# Binder substitutions against S-protein homolog 13

The target is S-protein homolog 13 from Arabidopsis thaliana.

Target sequence: GRLELKNEISGVASVRKAKLAVRCWSNEDDLGWNMLKPKQSRIWKFTTMNMWPFQKTEFRCQFRSGFGTTNEDVVTVFSVKDGFRKQCGVGGDECFWVAKRDGFYLRRIVKDGGGDSRKKYVDVLKSKWVWKW

Starting minibinder sequence: NEAEAMRGMNTLDQLALQYIMLLDRIKIAGGDEARRRRVGRQIFAVADEYDAWARERGLMAPDEVDEELEAYRREVEQ

Predicted structure:
């Protein structure tokens, strides 16, 4: 499996507001807080198995941006559970999340059609940034 | 942890992390208005310090305004 988190926050003059703080953990590891600069990615690669006892692979994250936080404090960004895998697109073994100026998105790779671009994305808004004052 | 993350950062990145983590503390304040105001003043101080550094270095437009932060500042200072 593969999890990528990318900071695509742009169109702001303030470097303060363009940065993304991310804390992610699995059942086995807490990766702590990390800062992502504009256009920077954090990538995790891992083995997934759909057989007991390995059916518990799950990554959860907290996101903080200069525009606020996600609506839900803890976001599941990868899970081997059947209902989740289909959300990430073809295969469901690779999930790609993108922070933008207005919110946090799941980037799904759709089937490669016959158009001018062989790689196409659909970005699905999962949460606008919210101040929680 | 936050202290270990900050040891590898330049000053602007350190201030950015402090600013962003203070947003998390606002969430923890819940309905405690006095704590919200105290954390808010910390946010304003860190953001002002960051912006002063960024403007001095030409990394921030002189007329840039963080409208969401200024709305909160008005709420806290009333």
């Amino acid at each position: 499996g593969r999890l990528e988190l990318k900071n695509e926050i742009s169109g702001v003059a303030s470097v303060r507001k363009a940065k993304l703080a991310v804390r992610c953990w699995s059942n086995e590891d807490d990766l702590g807080w990390n800062m992502l600069k504009p256009k920077q990615s954090r990538i995790w690669k891992f083995t997934t198995m759909n057989m007991w006892p390995f059916q518990k692979t799950e990554f959860r994250c907290q996101f903080r941006s200069g525009f606020g936080t996600t609506n839900e404090d803890v976001v599941t960004v990868f899970s081997v559970k059947d209902g989740f895998r289909k959300q990430c697109g073809v295969g469901g073994d690779e999930c790609f999340w993108v922070a933008k100026r207005d919110g946090f998105y799941l980037r799904r790779i759709v089937k490669d059609g016959g158009g001018d671009s062989r790689k196409k994305y659909v970005d699905v808004l999962k949460s606008k940034w919210v101040w929680k004052w | 942890n936050e202290a270990e993350a900050m040891r590898g950062m330049n000053t602007l990145d350190q201030l950015a992390l402090q600013y962003i983590m203070l947003l998390d503390r606002i969430k923890i304040a819940g309905g405690d208005e006095a704590r919200r105001r105290r954390v808010g003043r910390q946010i304003f101080a860190v953001a002002d310090e960051y912006d002063a550094w960024a403007r001095e270095r030409g990394l921030m437009a002189p007329d840039e305004v963080d409208e969401e932060l200024e709305a909160y500042r008005r709420e806290v200072e009333q």

All structures and outcomes here are computed predictions, with no experiment behind them.

1. Assume Y19Q and I20E are introduced into the binder's second helix. Is binding predicted to drop? No, it is predicted to stay about level. Two largely hydrophobic side chains become polar, but neither the starting design nor the mutant can be placed reliably on the target, so there are no contacts to compare. The starting design remains the incumbent, the best so far.

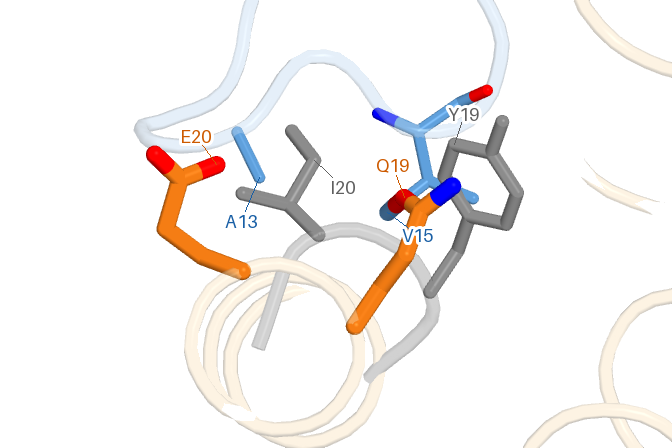
Y19Q and I20E near target A13 and V15, with the old binder laid onto the new pose, old side chains in gray, new ones in orange and target residues in blue. Here and below, any dashes link polar atoms that lie close in one sampled model; some don't hold up in repeat predictions, and the text doesn't count them.

2. Do I43Y and Y50Q, in the binder's third helix, leave the target bound more firmly than the incumbent does? No, less firmly, according to the prediction. One position gains an aromatic ring and the other loses one. Without a dependable pose for either design, contacts cannot explain the decline, and both substitutions are dropped.

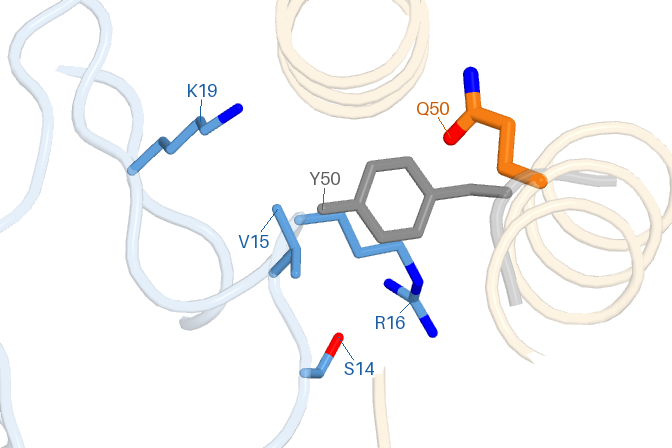
Y50Q, shown with target S14, V15, R16 and K19.

3. Do I20W and D24E, in the second helix, make the association less stable? No, predicted stability is about the same. Tryptophan adds a broad ring and glutamate extends an acidic side chain by one carbon, yet the binder's placement remains uncertain. The incumbent stays.

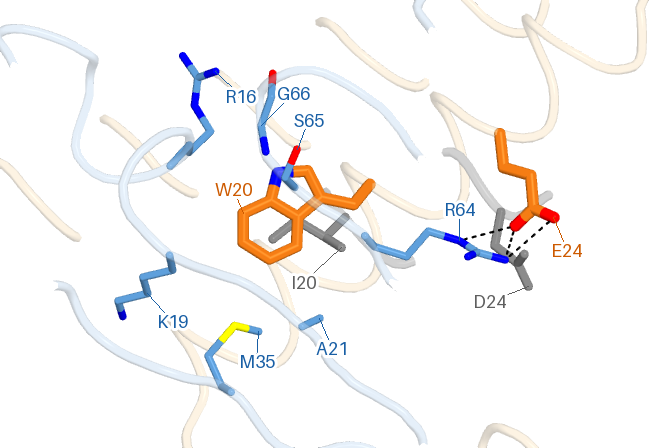
I20W and D24E, shown with target residues including K19, A21, M35 and R64.

4. Is Y50D in the third helix, together with D66W in a binder loop, an upgrade? No, it is a predicted downgrade, and the incumbent stands. Again there is no trustworthy pose to interpret. Both mutants that replace binder Y50 fare worse, which hints that the tyrosine is useful, although each carries a second substitution that could be responsible.

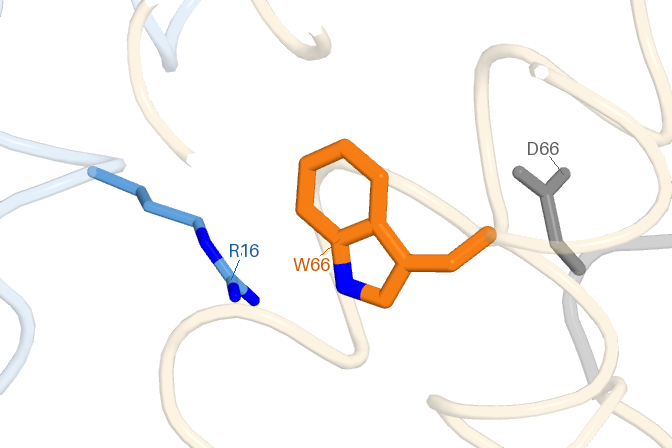
D66W near target R16, with the old binder laid onto the new pose.

5. So if we introduce I20Y in the second helix and L69S in the fourth, does binding go down? No, it is predicted to hold roughly steady, and neither is kept. Binder position 20 has now taken glutamate, tryptophan and tyrosine with little effect. Since none of these mutants settles convincingly on the target, that says little about what a formed interface would need there.

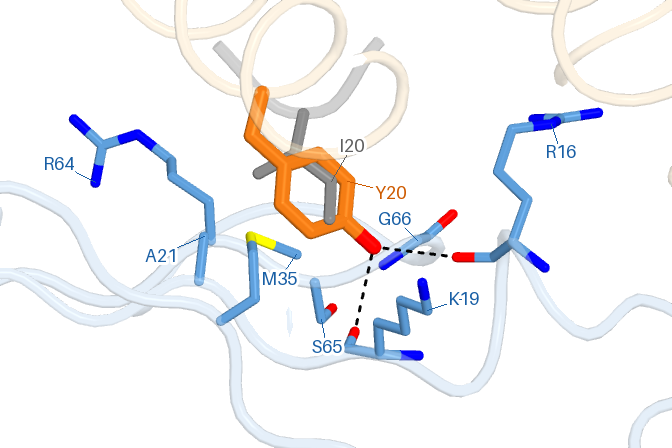
I20Y, shown with target residues including K19, A21, R64 and S65.

6. Would L12D and I26L, both in the second helix, disrupt binding? No, they greatly enhance predicted binding, and the binder now has a well-defined pose. Binder D12 forms salt bridges with target K19 and K37, while binder L26 rests against target W133. An acid plausibly suits those lysines better than leucine does, and moving the side-chain branch outward at position 26 may improve the fit to the tryptophan. The substitutions arrive together, so neither can take sole credit. This mutant becomes the incumbent.

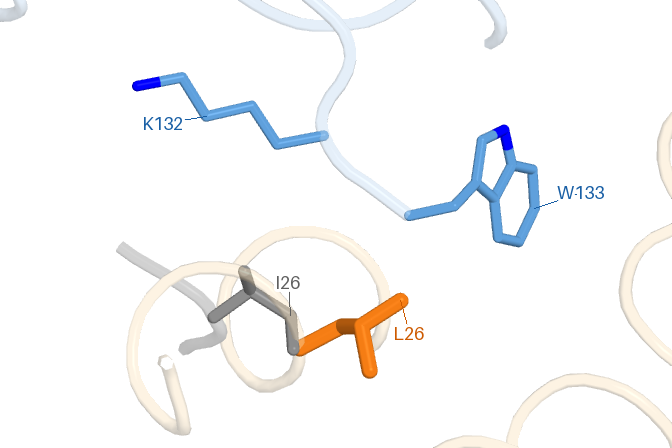
I26L, shown with target K132 and W133.

7. Assume E2L is introduced into the first helix and Y72L into the fourth. Is binding predicted to drop? No, it is predicted to stay about level. Binder position 2 has no lasting contact with the target in either form, and binder L72 lies against target W133 as the tyrosine does. Elsewhere, binder R36 gains contact with that tryptophan while binder L69 loses it, and binder M60 reaches target A13 and V15. The rearrangement brings no clear benefit, so the incumbent stays.

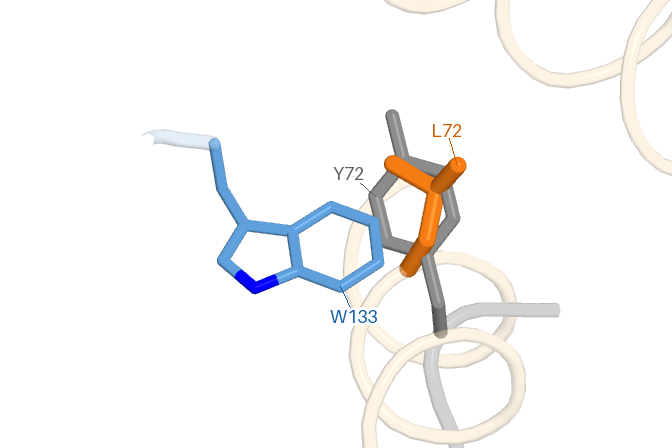
Y72L beside target W133.

8. Do I20Q in the second helix and A54M in the third leave the target bound more firmly? No, far less firmly in the prediction, and both are discarded. Binder I20 nestles among target K19, A21, R64 and S65. Glutamine keeps the last two contacts and hydrogen-bonds to the backbone of target K19, but gives up the packing against K19 and A21. Binder M54 presses on target V15, which alanine only grazes, while binder Y50 loses its hold on that valine. Lost nonpolar packing or displacement of the tyrosine could explain the fall, which new contacts with target G66, G68 and T69 do not prevent.

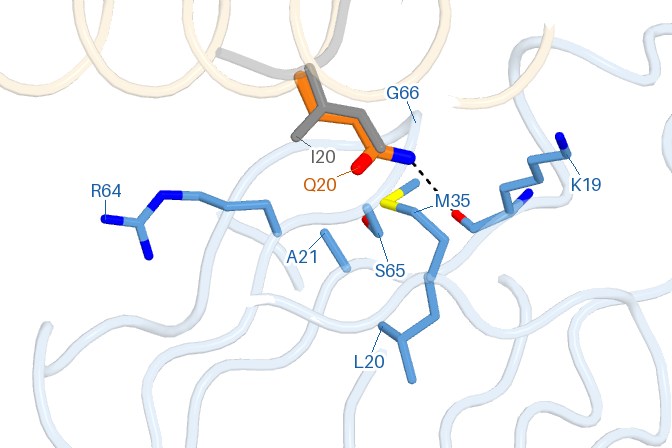
I20Q, shown with target residues including K19, A21, R64 and S65.

9. Does L17F, in the second helix, make the association less stable? No, the modelled association becomes more stable. Binder L17 touches only target M35, whereas phenylalanine spans target A21, W33 and M35. The broad ring probably covers this hydrophobic strand surface more fully. Binder D51 also gains a hydrogen bond to target S14, and binder M60 settles against the same serine. As the only substitution, L17F earns the credit and joins the incumbent.

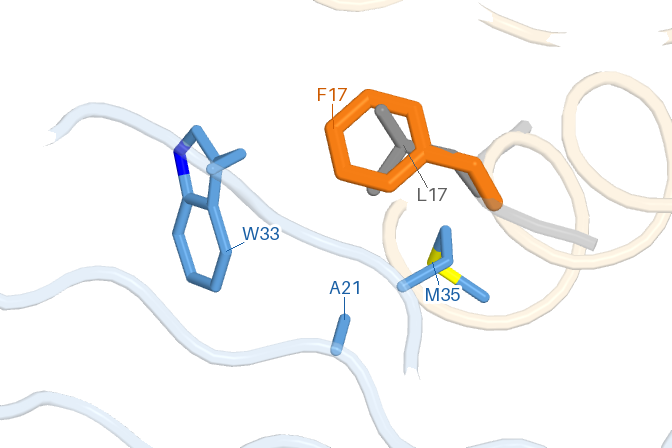
L17F, shown with target A21, W33 and M35.

10. Is Y72N, in the fourth helix, an upgrade? No, it is predicted to be more of a sidegrade, and it is not kept. The small polar asparagine still meets target W133, as the tyrosine does. Binder F44 and V76 gain contact with that ring as binder L69 loses it, and binder K27 hydrogen-bonds to the backbone of target T70. The tyrosine ring therefore seems dispensable in this setting.

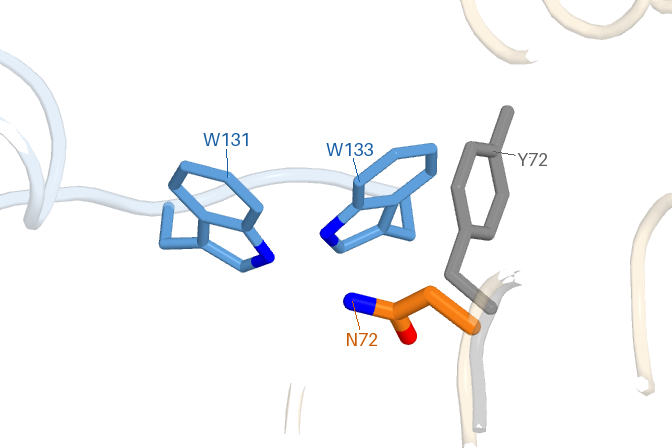
Y72N, shown with target W131 and W133.

11. So if we introduce D12E in the second helix and Y72L in the fourth, does binding go down? No, it is expected to hold about steady. Glutamate preserves the salt bridge to target K19, suggesting that charge matters more than length here, and leucine preserves the contact with target W133. A few contacts disappear at little apparent cost, including the hydrogen bond from binder Y19 to target R16. The incumbent is unchanged.

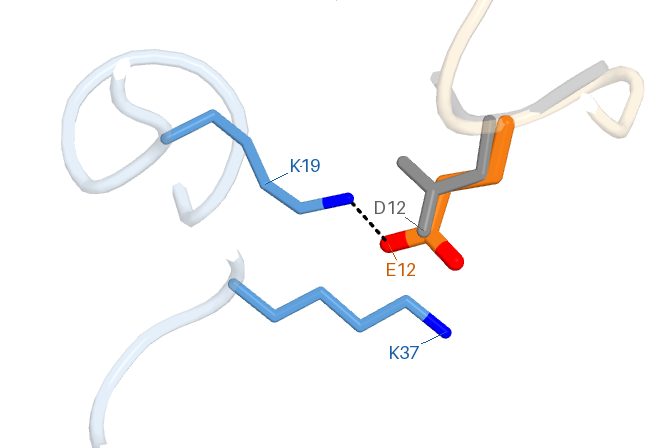
D12E, shown with target K19 and K37.

12. Would R36M in the third helix, combined with Y72L in the fourth, disrupt binding? No, the pair enhances predicted binding. Binder R36 only brushes target K132 and W133, and methionine makes no persistent contact. Binder L72, however, now reaches target W131 as well as W133. Target W131 also gains packing from binder L26 and a hydrogen bond from the backbone of binder L23, while binder Y50 hydrogen-bonds to target K19. Since Y72L brings no gain in its earlier pairings, removing a positive charge near target K132 may help this end of the target settle against the binder. Both substitutions enter the incumbent.

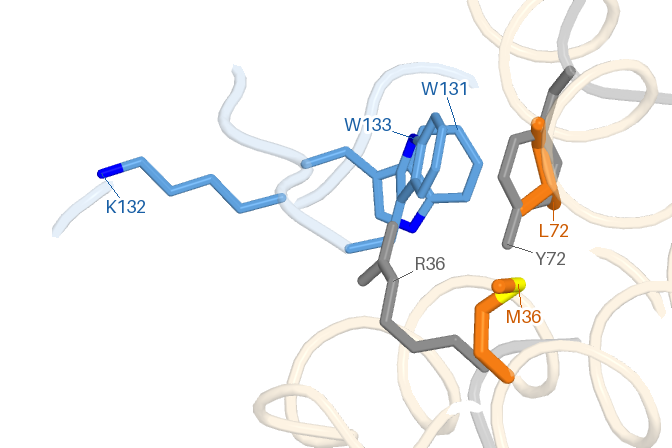
R36M and Y72L, shown with target W131, K132 and W133.

13. Assume F17I is introduced into the second helix. Is binding predicted to drop? Yes, it is predicted to drop sharply. Isoleucine touches target W33 and M35 just as phenylalanine does, so its contact partners alone do not explain the fall. Nearby, binder M9 loses target M35, and binder I20 loses target K19 and S65. The smaller, beta-branched side chain may support the surrounding packing poorly, and a new salt bridge from binder K27 to target D73 does not make up the difference. The incumbent keeps F17.

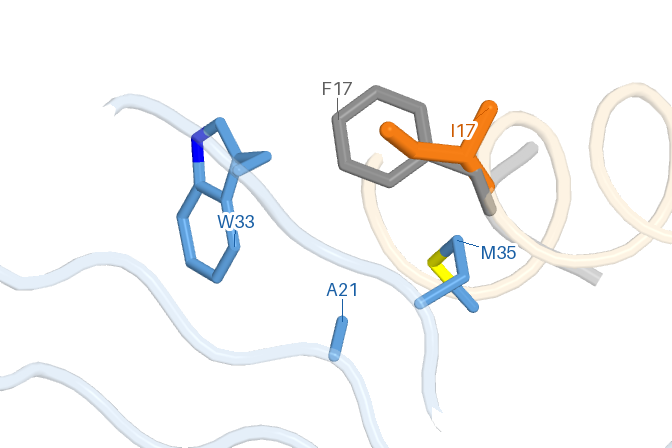
F17I, shown with target A21, W33 and M35.

14. Does L72Y, in the fourth helix, leave the target bound more firmly than the incumbent does? No, it is predicted to be bound less firmly. Tyrosine retains target W133 but loses W131, and binder L23 and L26 lose their links to W131 too. New contacts gather on target K132 and W133 instead. This single reversal shows that leucine contributes when binder M36 is present, perhaps by leaving room for both tryptophans. The incumbent keeps L72.

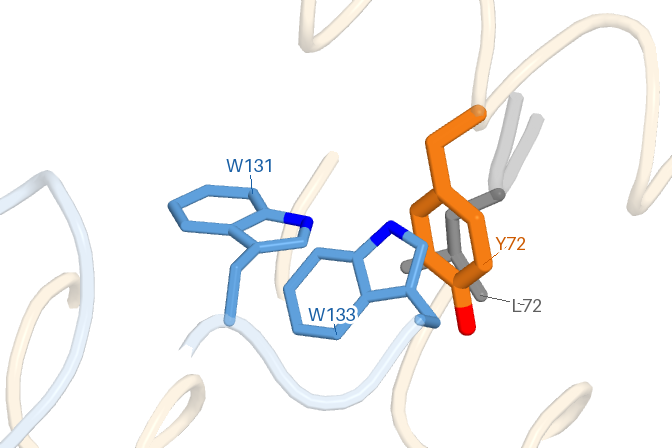
L72Y, shown with target W131 and W133.

The best design overall is mutant 12, which carries L12D, L17F, I26L, R36M and Y72L. It ranks far above the start and has a confidently predicted interface.

Final sequence: NEAEAMRGMNTDDQLAFQYIMLLDRLKIAGGDEARMRRVGRQIFAVADEYDAWARERGLMAPDEVDEELEALRREVEQ

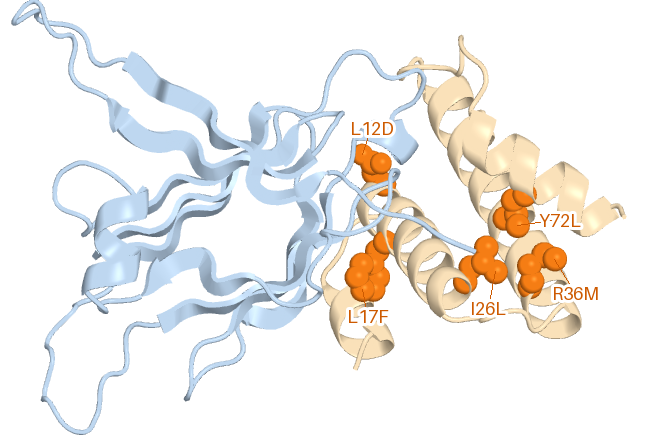
The whole final complex, with the target in pale blue, the binder in pale orange and side chains that differ from the start as orange spheres.

Against this target, the predictions favor a binder whose second helix combines hydrophobic packing with acidic side chains. The clearest preference is at binder position 17, where phenylalanine outperforms both leucine and isoleucine over target W33 and M35. Beside it, binder I20 provides nonpolar packing among target K19, A21, R64 and S65. Binder position 12 appears to want an acid facing target K19, and either aspartate or glutamate serves. Other modelled salt bridges, none tested alone, join binder D13 to target K19, binder D24 to target R64, and binder D51 and D66 to target R16.

At target W131 and W133, the predictions favor leucines at binder positions 26 and 72, accompanied by neutral methionine at position 36. They argue against isoleucine at binder position 17 and against tyrosine at 72 once M36 is in place. More tentatively, because the evidence comes from paired substitutions, they also disfavor replacing binder Y50 or combining a polar residue at binder position 20 with a bulkier one at 54.